Mutants of an antibody Fv designed against a bacterial universal stress protein

Target, a bacterial universal stress protein: MSNILLVGIDGSEPGERAAEFAANVAQAQGASLLIAYVIEWSPYSFSTAEENEIRHKRREEEIETANSKLMEPLLNRLKSGNNDIEGLVLHGHPAKTLNYIAKDRGASQIFVGRTGGSGISRLFFGSVASNLVQTAKIPVTVIP

Starting Fv, numbered sequentially along each chain: VH: QVQLVESGGGVVQPGGSLRLSCAASGFTIIYLKMHWVRQVPGKGLEWVAIIRDFEDGTYYADSVQGRFTISRDNSKKTLFLRMNSLRAEDTAVYYCAKTKQFSPGIKYWGQGTLVTVSS VL: DIQMTQSPSTLSASVGDRVTITCRASQGDDDYFAWYQQKPGKAPKLLIYKASKLQSGVPSRFSGSGSGTEFTLTITSLQPEDFATYYCQQSGRIWTFGQGTKVEIK

In silico complex, binder last:
């Protein structure tokens, strides 16, 4: 039915270039675009009721900030071409979560920047791109 | 568009068990927070349980902790509430509910399913 | 263990009246609060989220304000369809509802 493309972003310039590229591809193909920002969290949680209440609040604040500072501006910029574009902000391990979203939504391709916000100059690929190249079950397009 | 449809309510004796289901469409439930909220007929709303984002967790109101289990099946896009050791005070309409993505407010509600615990 | 207390519990009003409902949280320091309208036999309807943000499709006569522990829902010109029960909810730390305020025709 509809072809769905998925792009993972992290607020960095490479991530935004990847989203712009994916939007152009989606428009050219008549595909829908799903933009996902995955907020990475610590694998540890400490489980007193008070700690959980504080964690709940912090996670809500992180989602609100990511939407207002990153996702909403990006969507407004990209929707000028009448593309079917949807944004998603959630917590998780970035590559694992992108693979999960791709499977659940039936995406045909995943787009990511070659490097992320860390910008470690000695690495040829950032950690998300490296992981996806090894783990994804669908094509991955890495944007320099 | 998000749609939520509850099922599985009915009459059960005290100490019994029941499993409620909520069929979701329009969004995948694995990424987003979902709730169960109940309402005793003629009374106010009572939050029951939440299942949070992917790999996060489940949390319960004190009144149901240890007796109820919230879960989901992503492949079937279904939310569940397993209710064990039911008591008369668990008699209520149970709503499946979902927040809007960038807001903690509960935007989407089902029509509810009635659970009656009586002898 | 946050308690949410609404006042008044019941309010009698006429069409055209300005109606104010207050919700107090026993603790809290944020504005993650929501307001809901519920009519008999229906599911609740979200009116206000994040204390003051109007949900899409909700008439502008509804407004919310407050922060921390005290929140207010205001209806500036009550309409016949506004006779209902209203609930507040804390939605950042836990998800506790207030006990409800029934708005009745006078």
């Amino acid at each position: 039915m509809s072809n769905i493309l998925l792009v993972g972003i992290d607020g960095s310039e490479p991530g935004e270039r990847a989203a712009e590229f994916a939007a152009n591809v989606a428009q050219a193909q008549g595909a829908s675009l799903l933009i996902a920002y995955v907020i990475e969290w610590s694998p540890y949680s400490f489980s007193t009721a008070e700690e959980n209440e504080i964690r709940h609040k912090r996670r809500e604040e992180e989602i609100e900030t990511a939407n207002s500072k990153l996702m909403e501006p990006l969507l407004n910029r990209l929707k000028s071409g009448n593309n079917d574009i949807e944004g998603l902000v959630l917590h998780g391990h970035p590559a694992k979560t992108l693979n999960y979203i791709a499977k659940d939504r039936g995406a045909s391709q995943i787009f990511v920047g070659r490097t992320g916000g860390s910008g470690i100059s000695r690495l040829f690929f950032g950690s998300v791109a490296s992981n996806l190249v090894q783990t994804a079950k669908i094509p991955v397009t890495v944007i320099p | 568009q998000v749609q939520l449809v509850e099922s599985g309510g009915g009459v059960v004796q005290p100490g019994g068990s029941l499993r409620l289901s909520c069929a979701a469409s329009g969004f995948t439930i694995i990424y987003l927070k979902m709730h169960w909220v109940r309402q005793v007929p003629g009374k106010g709303l009572e939050w029951v349980a939440i299942i949070r984002d992917f790999e996060d967790g489940t949390y319960y109101a004190d009144s149901v902790q240890g007796r109820f289990t919230i879960s989901r099946d992503n492949s079937k896009k279904t939310l569940f509430l397993r209710m064990n050791s039911l008591r008369a005070e668990d008699t209520a309409v149970y709503y499946c509910a979902k927040t809007k993505q960038f807001s903690p407010g509960i935007k989407y509600w089902g029509q509810g399913t009635l659970v009656t615990v009586s002898s | 263990d946050i308690q949410m207390t609404q006042s008044p519990s019941t309010l009698s009003a006429s069409v055209g009246d300005r109606v104010t409902i207050t919700c107090r949280a026993s603790q809290g320091d944020d504005d993650y609060f929501a307001w809901y309208q519920q009519k008999p036999g229906k599911a609740p309807k979200l009116l206000i989220y994040k204390a003051s943000k109007l949900q899409s499709g909700v008439p502008s006569r509804f407004s919310g304000s407050g922060s921390g522990t005290e929140f207010t829902l205001t209806i500036t010109s009550l309409q016949p369809e506004d006779f209902a029960t209203y609930y507040c909810q804390q939605s950042g730390r836990i998800w506790t509802f207030g006990q409800g305020t029934k708005v009745e025709i006078k």

The structures and binding outcomes reported here were all computed, and none was measured.

1. With heavy Phe54Tyr/light Gly92Glu/light Trp95Tyr in place, predicted binding was much weaker than for the starting design. Originally, heavy Phe54 in CDR-H2 lay against target Tyr100, while in CDR-L3 light Gly92 shared a main-chain hydrogen bond with target Lys57 and light Trp95 rested on target His56. The mutant could not be placed reliably, and no single swap could be blamed. The starting design remained the running best, on which each new mutant was built.

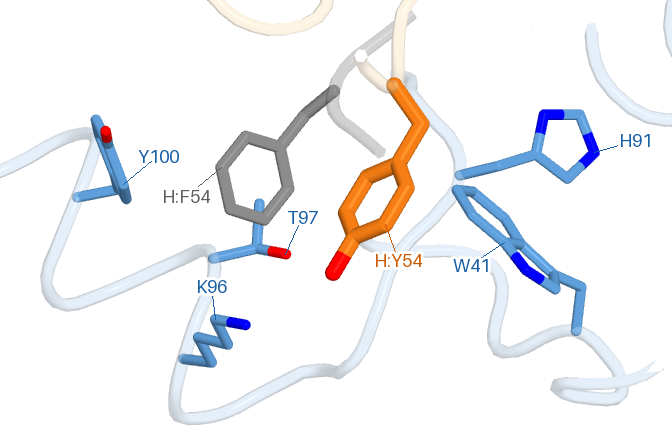
Heavy Phe54Tyr laid onto the earlier design's pose near target Lys96, Thr97 and Tyr100, with the old side chain gray, the new one orange and target residues blue. These views use one predicted model apiece and draw its polar contacts as dashes; the text counts only contacts that most of the models share.

2. Heavy Phe102Val sharply lowered the predicted affinity relative to the running best. The phenylalanine, in CDR-H3, had reached both Asn67 on a target helix and Val89 on a target strand. Valine gave no dependable model of the complex. It is also hydrophobic, but was probably too short to span the two.

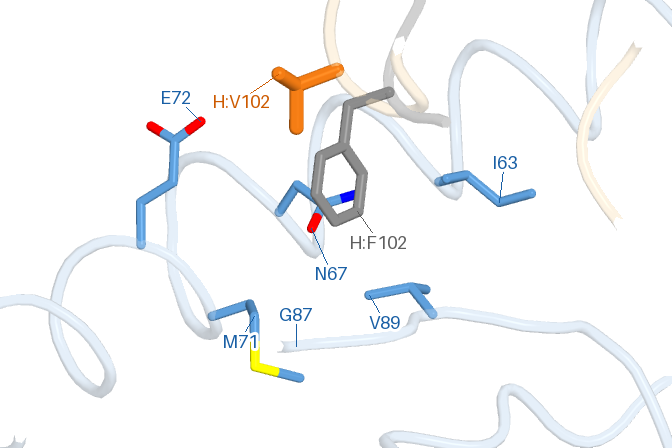
Heavy Phe102Val with target Ile63, Asn67, Met71 and Val89.

3. Modelled engagement of the target by the heavy Phe27Gln/heavy Lys33Arg/light Gly92Arg mutant waned. Heavy Phe27 had only grazed target Glu86 and Arg105, heavy Lys33 had formed a salt bridge with target Glu60, and light Gly92 had bonded to the backbone of target Lys57. The new contacts were uncertain. An arginine at light 92 may have been repelled by that lysine, although the swaps were not separated.

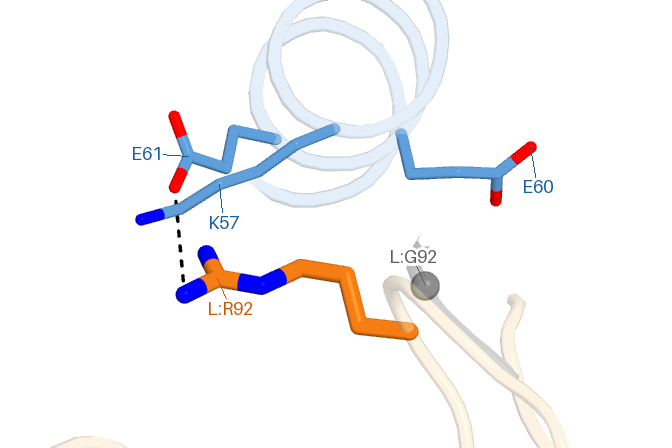
Light Gly92Arg with target Lys57, Glu60 and Glu61.

4. After heavy Phe54Met, the predicted affinity was higher. Phenylalanine had contacted target Tyr100, whereas methionine touched both Tyr100 and Thr97, a helical turn away. Heavy Phe27 also settled against target Arg105. A flexible nonpolar chain apparently fitted this helix surface better than a rigid ring, and the mutant became the running best.

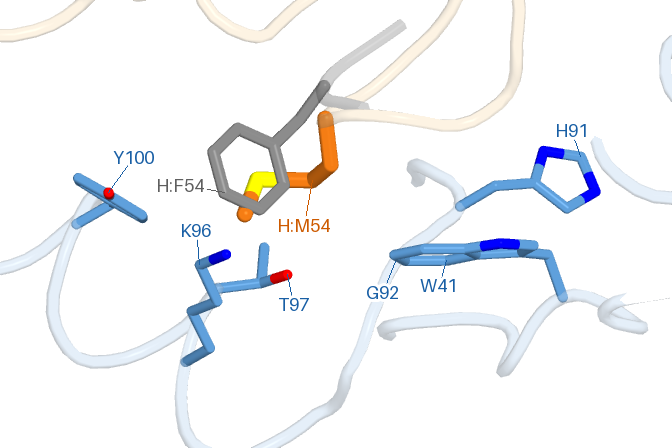
Heavy Phe54Met with target Lys96, Thr97 and Tyr100.

5. The computed effect of light Arg93Ser on binding, judged against the running best, was a large reduction. The CDR-L3 arginine had lain along target Glu53 and Lys57, despite sharing the lysine's positive charge. With serine, the binding geometry was unresolved. Any relief from repulsion was probably outweighed by losing a long side chain that covered both residues, so arginine was kept.

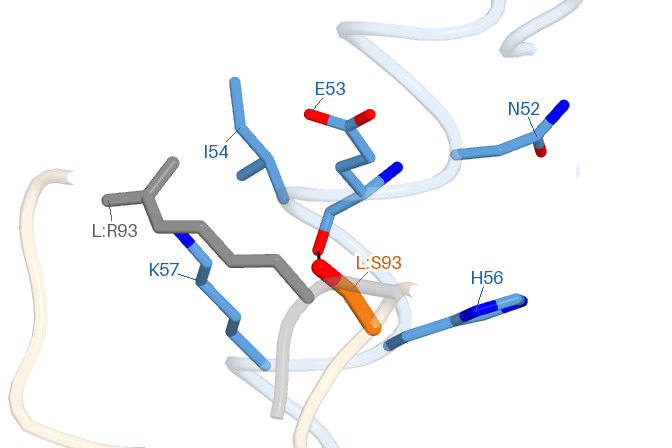
Light Arg93Ser with target Glu53, His56 and Lys57.

6. With heavy Phe102Tyr in place, binding was predicted to be far weaker than for the running best. Phenylalanine had nestled against target Asn67, Leu88 and Val89, and the mutant had no trustworthy placement. Tyrosine adds only a hydroxyl, which suggested that this largely nonpolar site was sensitive to extra length or polarity at the tip of the ring.

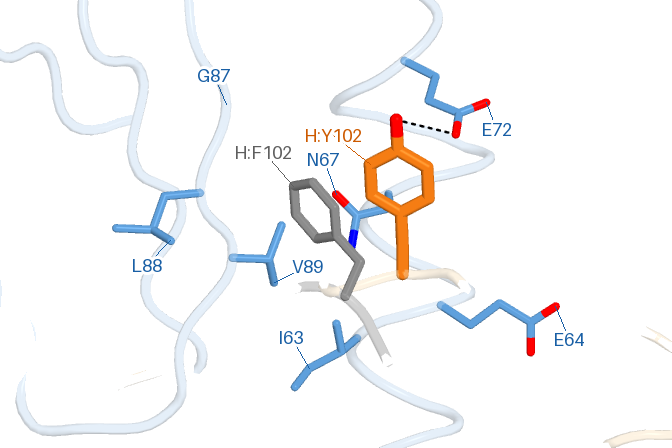
Heavy Phe102Tyr with target Asn67, Leu88 and Val89.

7. Heavy Tyr31Phe greatly lowered the expected affinity relative to the running best. This CDR-H1 tyrosine had rested on target Leu90, Tyr100 and Ile101, and the complex could not be modelled with confidence once its hydroxyl was removed. No hydrogen bond had been assigned to that group, so the contacts did not explain the loss.

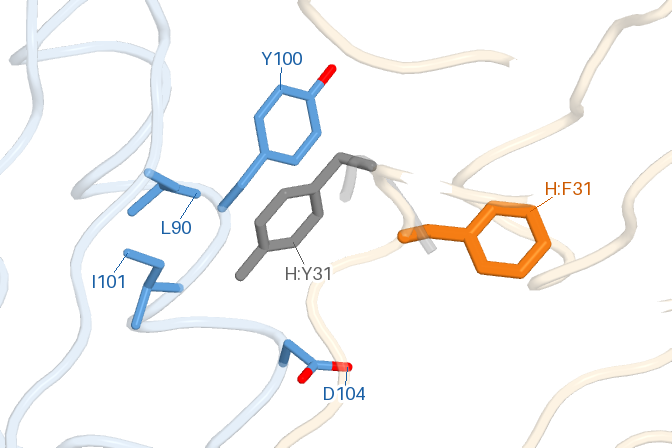
Heavy Tyr31Phe laid onto the earlier design's pose, with target Leu90, Tyr100, Ile101 and Asp104.

8. Predicted engagement of the target by the heavy Arg52Tyr/Met54Leu/Gly57Asp mutant intensified. All three swaps lay in CDR-H2. Heavy Arg52 had paired with target Glu60 but sat near the like charge of target Arg59; tyrosine instead packed against target His56 and Arg59. Leucine preserved the methionine's contacts with target Thr97 and Tyr100. Where glycine had made no lasting contact, heavy Asp57 formed salt bridges with target Arg55 and Arg59.

Further salt bridges appeared between heavy Asp53 and target Arg59 and between light Arg93 and target Glu53, and light Tyr32 gained contact with target Lys57. A more negative loop plausibly suited the target's arginines, though no swap could be credited alone. All three were carried forward as the running best.

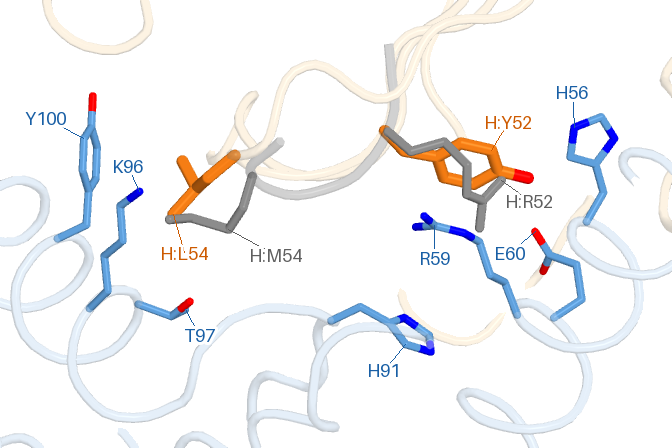
Heavy Met54Leu and Arg52Tyr with target His56, Arg59, Glu60, Thr97 and Tyr100.

9. After heavy Pro104Gly, the computed affinity was much lower. The proline had pressed against target Glu60, and the glycine mutant adopted no well-defined binding mode. The swap removed both a packing surface and a backbone restraint, and may have left CDR-H3 too mobile to present its contacting residues.

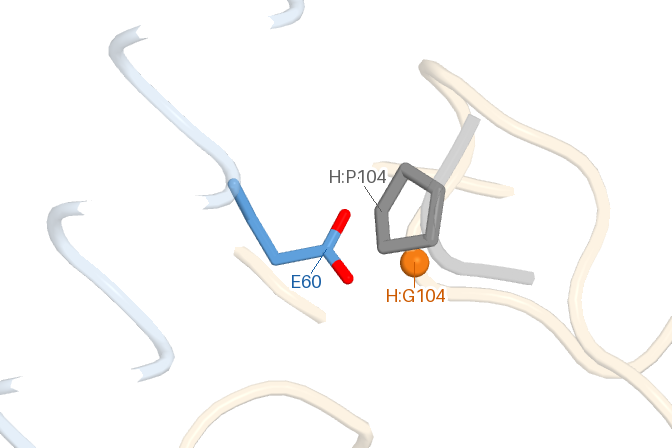
Heavy Pro104Gly with target Glu60.

10. The predicted effect of heavy Tyr31Phe/Leu32Pro/Tyr52Phe on binding was a steep reduction from the running best. Heavy Tyr31 had touched target Leu90, Ile101 and Asp104, heavy Leu32 had shared Leu90, and heavy Tyr52 had covered target His56 and Arg59. No reliable complex emerged. Proline might have distorted CDR-H1, but Tyr31Phe had already been damaging alone, leaving the cost of the other swaps unknown.

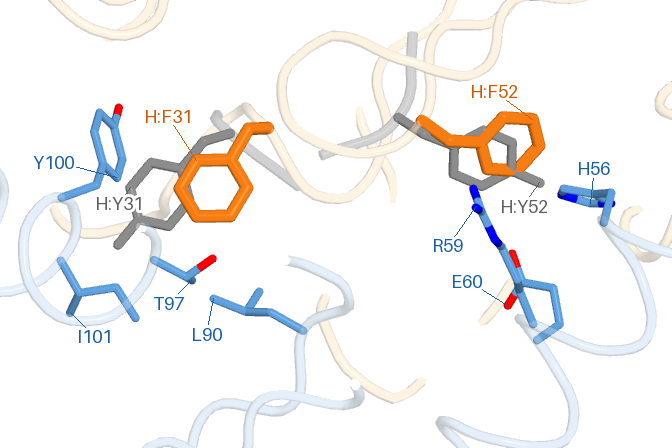
Heavy Tyr31Phe and Tyr52Phe with target His56, Arg59, Leu90 and Ile101.

11. With light Trp95Asn in place, modelled binding was much weaker than for the running best. Tryptophan had rested on target His56, but the small, polar asparagine made no persistent target contact. Heavy Tyr31 also lost target Asp104, and light Tyr32 lost target Lys57. A new hydrogen bond from heavy Tyr52 to target Glu60 did not compensate. The broad indole ring thus appeared to support the fit beyond its own contact.

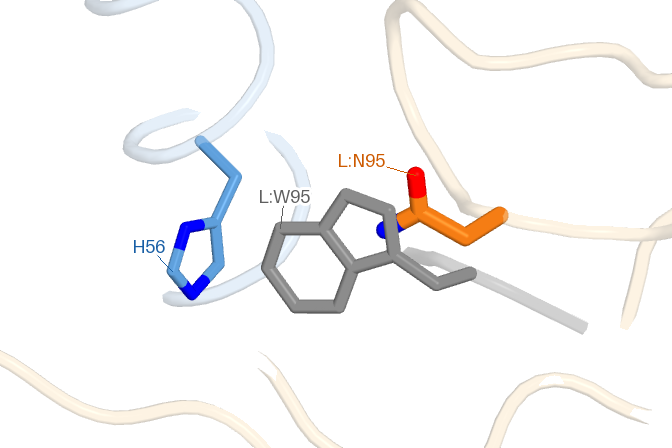
Light Trp95Asn with target His56.

12. Heavy Phe102Tyr/light Ile94Arg/light Trp95Tyr markedly lowered the predicted affinity relative to the running best. Heavy Tyr102 kept target Asn67, exchanged Val89 for Met71 and Gly87, and hydrogen-bonded to the Gly87 backbone. Light Arg94 packed and formed a salt bridge with target Glu53, which isoleucine had only brushed. However, light Arg93 lost its own bridge to Glu53, so the pairing was merely transferred. Light Tyr95 did not hold the tryptophan's contact with target His56, and heavy Tyr59 lost its hydrogen bond to target Arg55. The shares of the three swaps in the loss were not resolved.

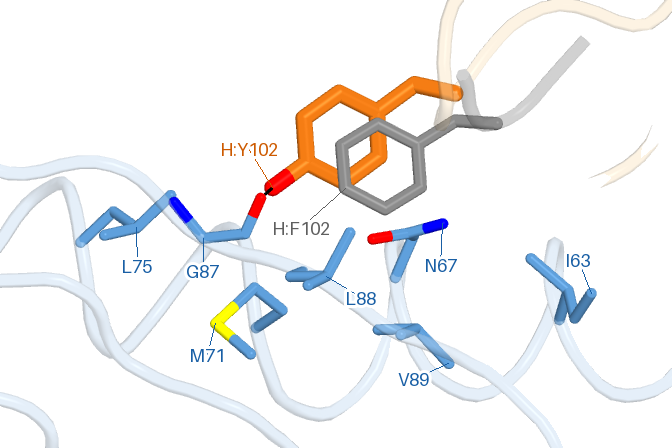
Heavy Phe102Tyr with target Asn67, Met71, Gly87 and Val89.

13. Computed engagement of the target by the heavy Glu55Asp/heavy Phe102Tyr/light Ile94Arg mutant waned considerably. Heavy Asp55 retained the glutamate's contact with Trp41, in a target loop, and added a salt bridge to target Arg59. Heavy Tyr102 kept target Asn67 and Val89 and again bonded to the Gly87 backbone. Light Arg94 once more took target Glu53 from light Arg93, while light Tyr32 lost its hydrogen bond to target Glu64. The added polar contacts did not rescue a mutant carrying Phe102Tyr, which had been unfavorable alone.

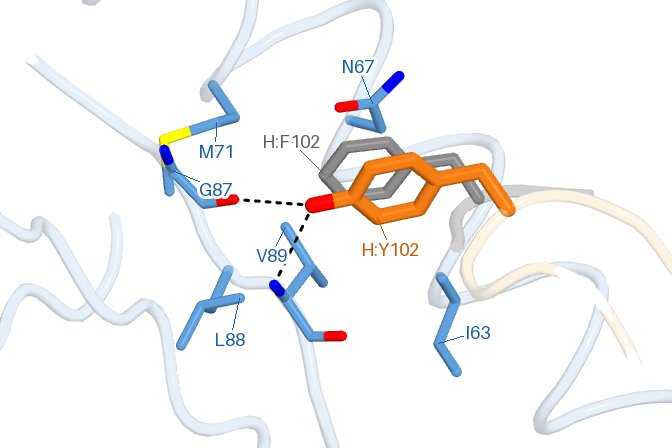
Heavy Phe102Tyr with target Asn67, Gly87, Leu88 and Val89.

14. After heavy Thr28Leu, the expected affinity was far lower. This CDR-H1 threonine had hydrogen-bonded to target Asp104 in the starting design but had no stable target contact in the running best. The leucine mutant could not be positioned with any certainty. No lost contact accounted for the result, although a bulkier side chain may have disturbed the loop.

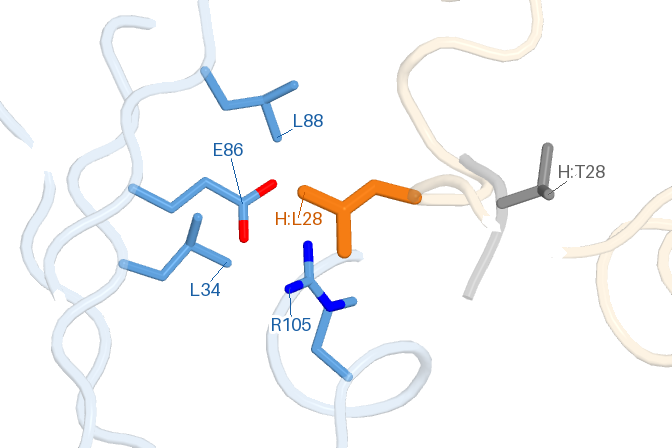
Heavy Thr28Leu laid onto the earlier design's pose, with target Leu34, Glu86, Leu88 and Arg105.

15. The modelled effect of heavy Leu54Asn/heavy Pro104Thr/light Gly92Glu on binding was a large reduction from the running best. The original residues had supplied, respectively, packing on target Thr97 and Tyr100, packing on target Glu60 and a backbone hydrogen bond to target Lys57. The mutant's interface remained undefined. Polar asparagine probably suited the Tyr100 surface poorly, and threonine lacks proline's rigidity, but the swaps were tested only as a group.

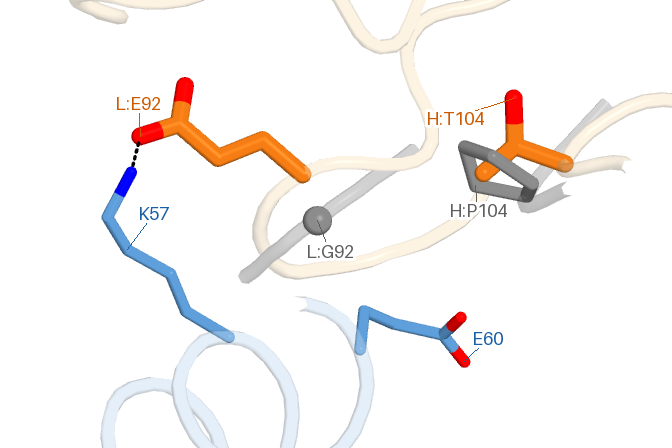
Light Gly92Glu and heavy Pro104Thr with target Lys57 and Glu60.

16. With heavy Asp57Gly/heavy Tyr59Val/light Tyr32Ser in place, predicted binding was far weaker than for the running best. Heavy Asp57 had bridged target Arg55 and Arg59. Heavy Tyr59 had lain on target Asn52 and His56 and hydrogen-bonded to Arg55. Light Tyr32, in CDR-L1, had covered target Lys57, Glu60 and Glu61 and hydrogen-bonded to Glu64. No convincing complex was obtained, plausibly because shortening all three side chains removed much of the grip on this charged helix.

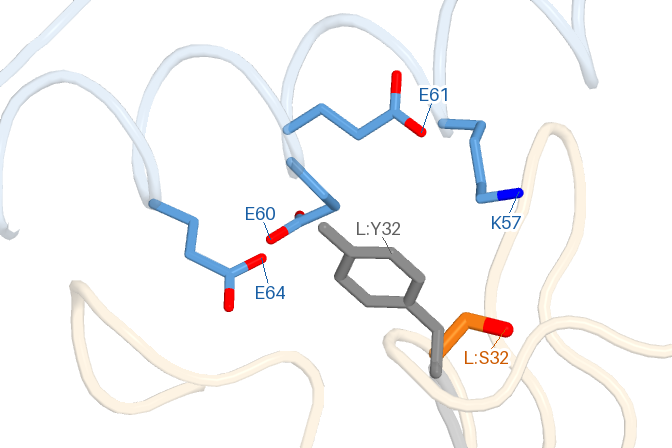
Light Tyr32Ser laid onto the earlier design's pose, with target Lys57, Glu60, Glu61 and Glu64.

17. Heavy Glu55Asp/heavy Ser103Ala/light Asp29Glu strongly lowered the computed affinity relative to the running best. Heavy Asp55 gained a salt bridge to target Arg59 but left target Trp41. Heavy 103 remained peripheral, skimming target Glu64 instead of Glu60. Light Glu29 kept the aspartate's bridge to target Lys57, and light Lys50 gained packing on Glu64. However, light Asp30 lost its bridge to Lys57, and light Tyr32 slipped off Lys57 and Glu60. Together, these conservative swaps seemed to have loosened the hold of CDR-L1.

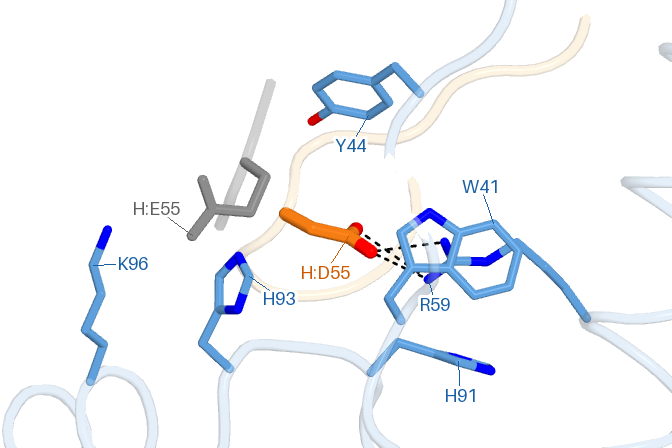
Heavy Glu55Asp with target Trp41, Arg59, His93 and Lys96.

The best design overall was mutant 8, which differed from the start by heavy Arg52Tyr/Phe54Leu/Gly57Asp. It was predicted to bind far better than the starting Fv, although confidence in its modelled interface was only moderate.

Final sequence: VH: QVQLVESGGGVVQPGGSLRLSCAASGFTIIYLKMHWVRQVPGKGLEWVAIIYDLEDDTYYADSVQGRFTISRDNSKKTLFLRMNSLRAEDTAVYYCAKTKQFSPGIKYWGQGTLVTVSS VL: DIQMTQSPSTLSASVGDRVTITCRASQGDDDYFAWYQQKPGKAPKLLIYKASKLQSGVPSRFSGSGSGTEFTLTITSLQPEDFATYYCQQSGRIWTFGQGTKVEIK

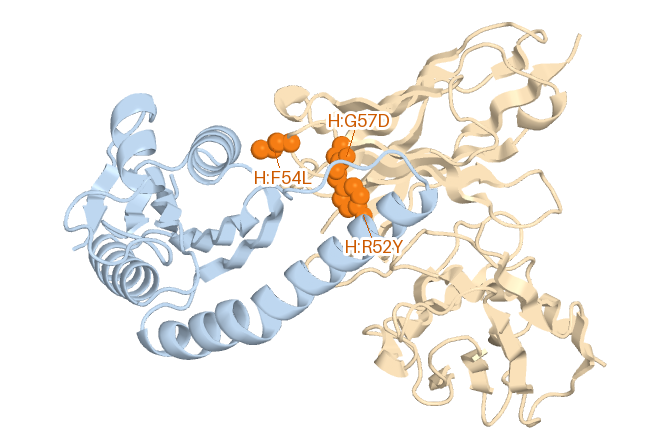
The final complex, with the target pale blue, the binder pale orange and the side chains that differ from the start as orange spheres.

Along the target's charged helix, the predictions favored matched charges supported by aromatic packing. Heavy Asp53 and Asp57 met the Arg55/Arg59 patch, light Asp29 and Asp30 met Lys57, and light Arg93, heavy Lys33 and light Lys50 met Glu53, Glu60 and Glu64, respectively. Tyrosines at heavy 52, heavy 59 and light 32 covered the same helix, with the large ring of light Trp95 on target His56 and the rigid heavy Pro104 on target Glu60. On the less polar surface, the models favored phenylalanine at heavy 102 against target Asn67 and Val89, tyrosine at heavy 31 against target Leu90 and Ile101, and methionine or leucine at heavy 54 against target Thr97 and Tyr100. Heavy Gln101 bonded to the backbone of the target strand.

The predictions argued against shrinking heavy Phe102, heavy Pro104, light Arg93 or light Trp95, adding a hydroxyl at heavy 102, removing one at heavy 31, and placing leucine at heavy 28. Charged replacements for light Gly92 and a positive charge beside target Arg59 also appeared unfavorable, though only on evidence from combined swaps. New salt bridges brought no predicted gain in mutants that gave up established contacts to make them.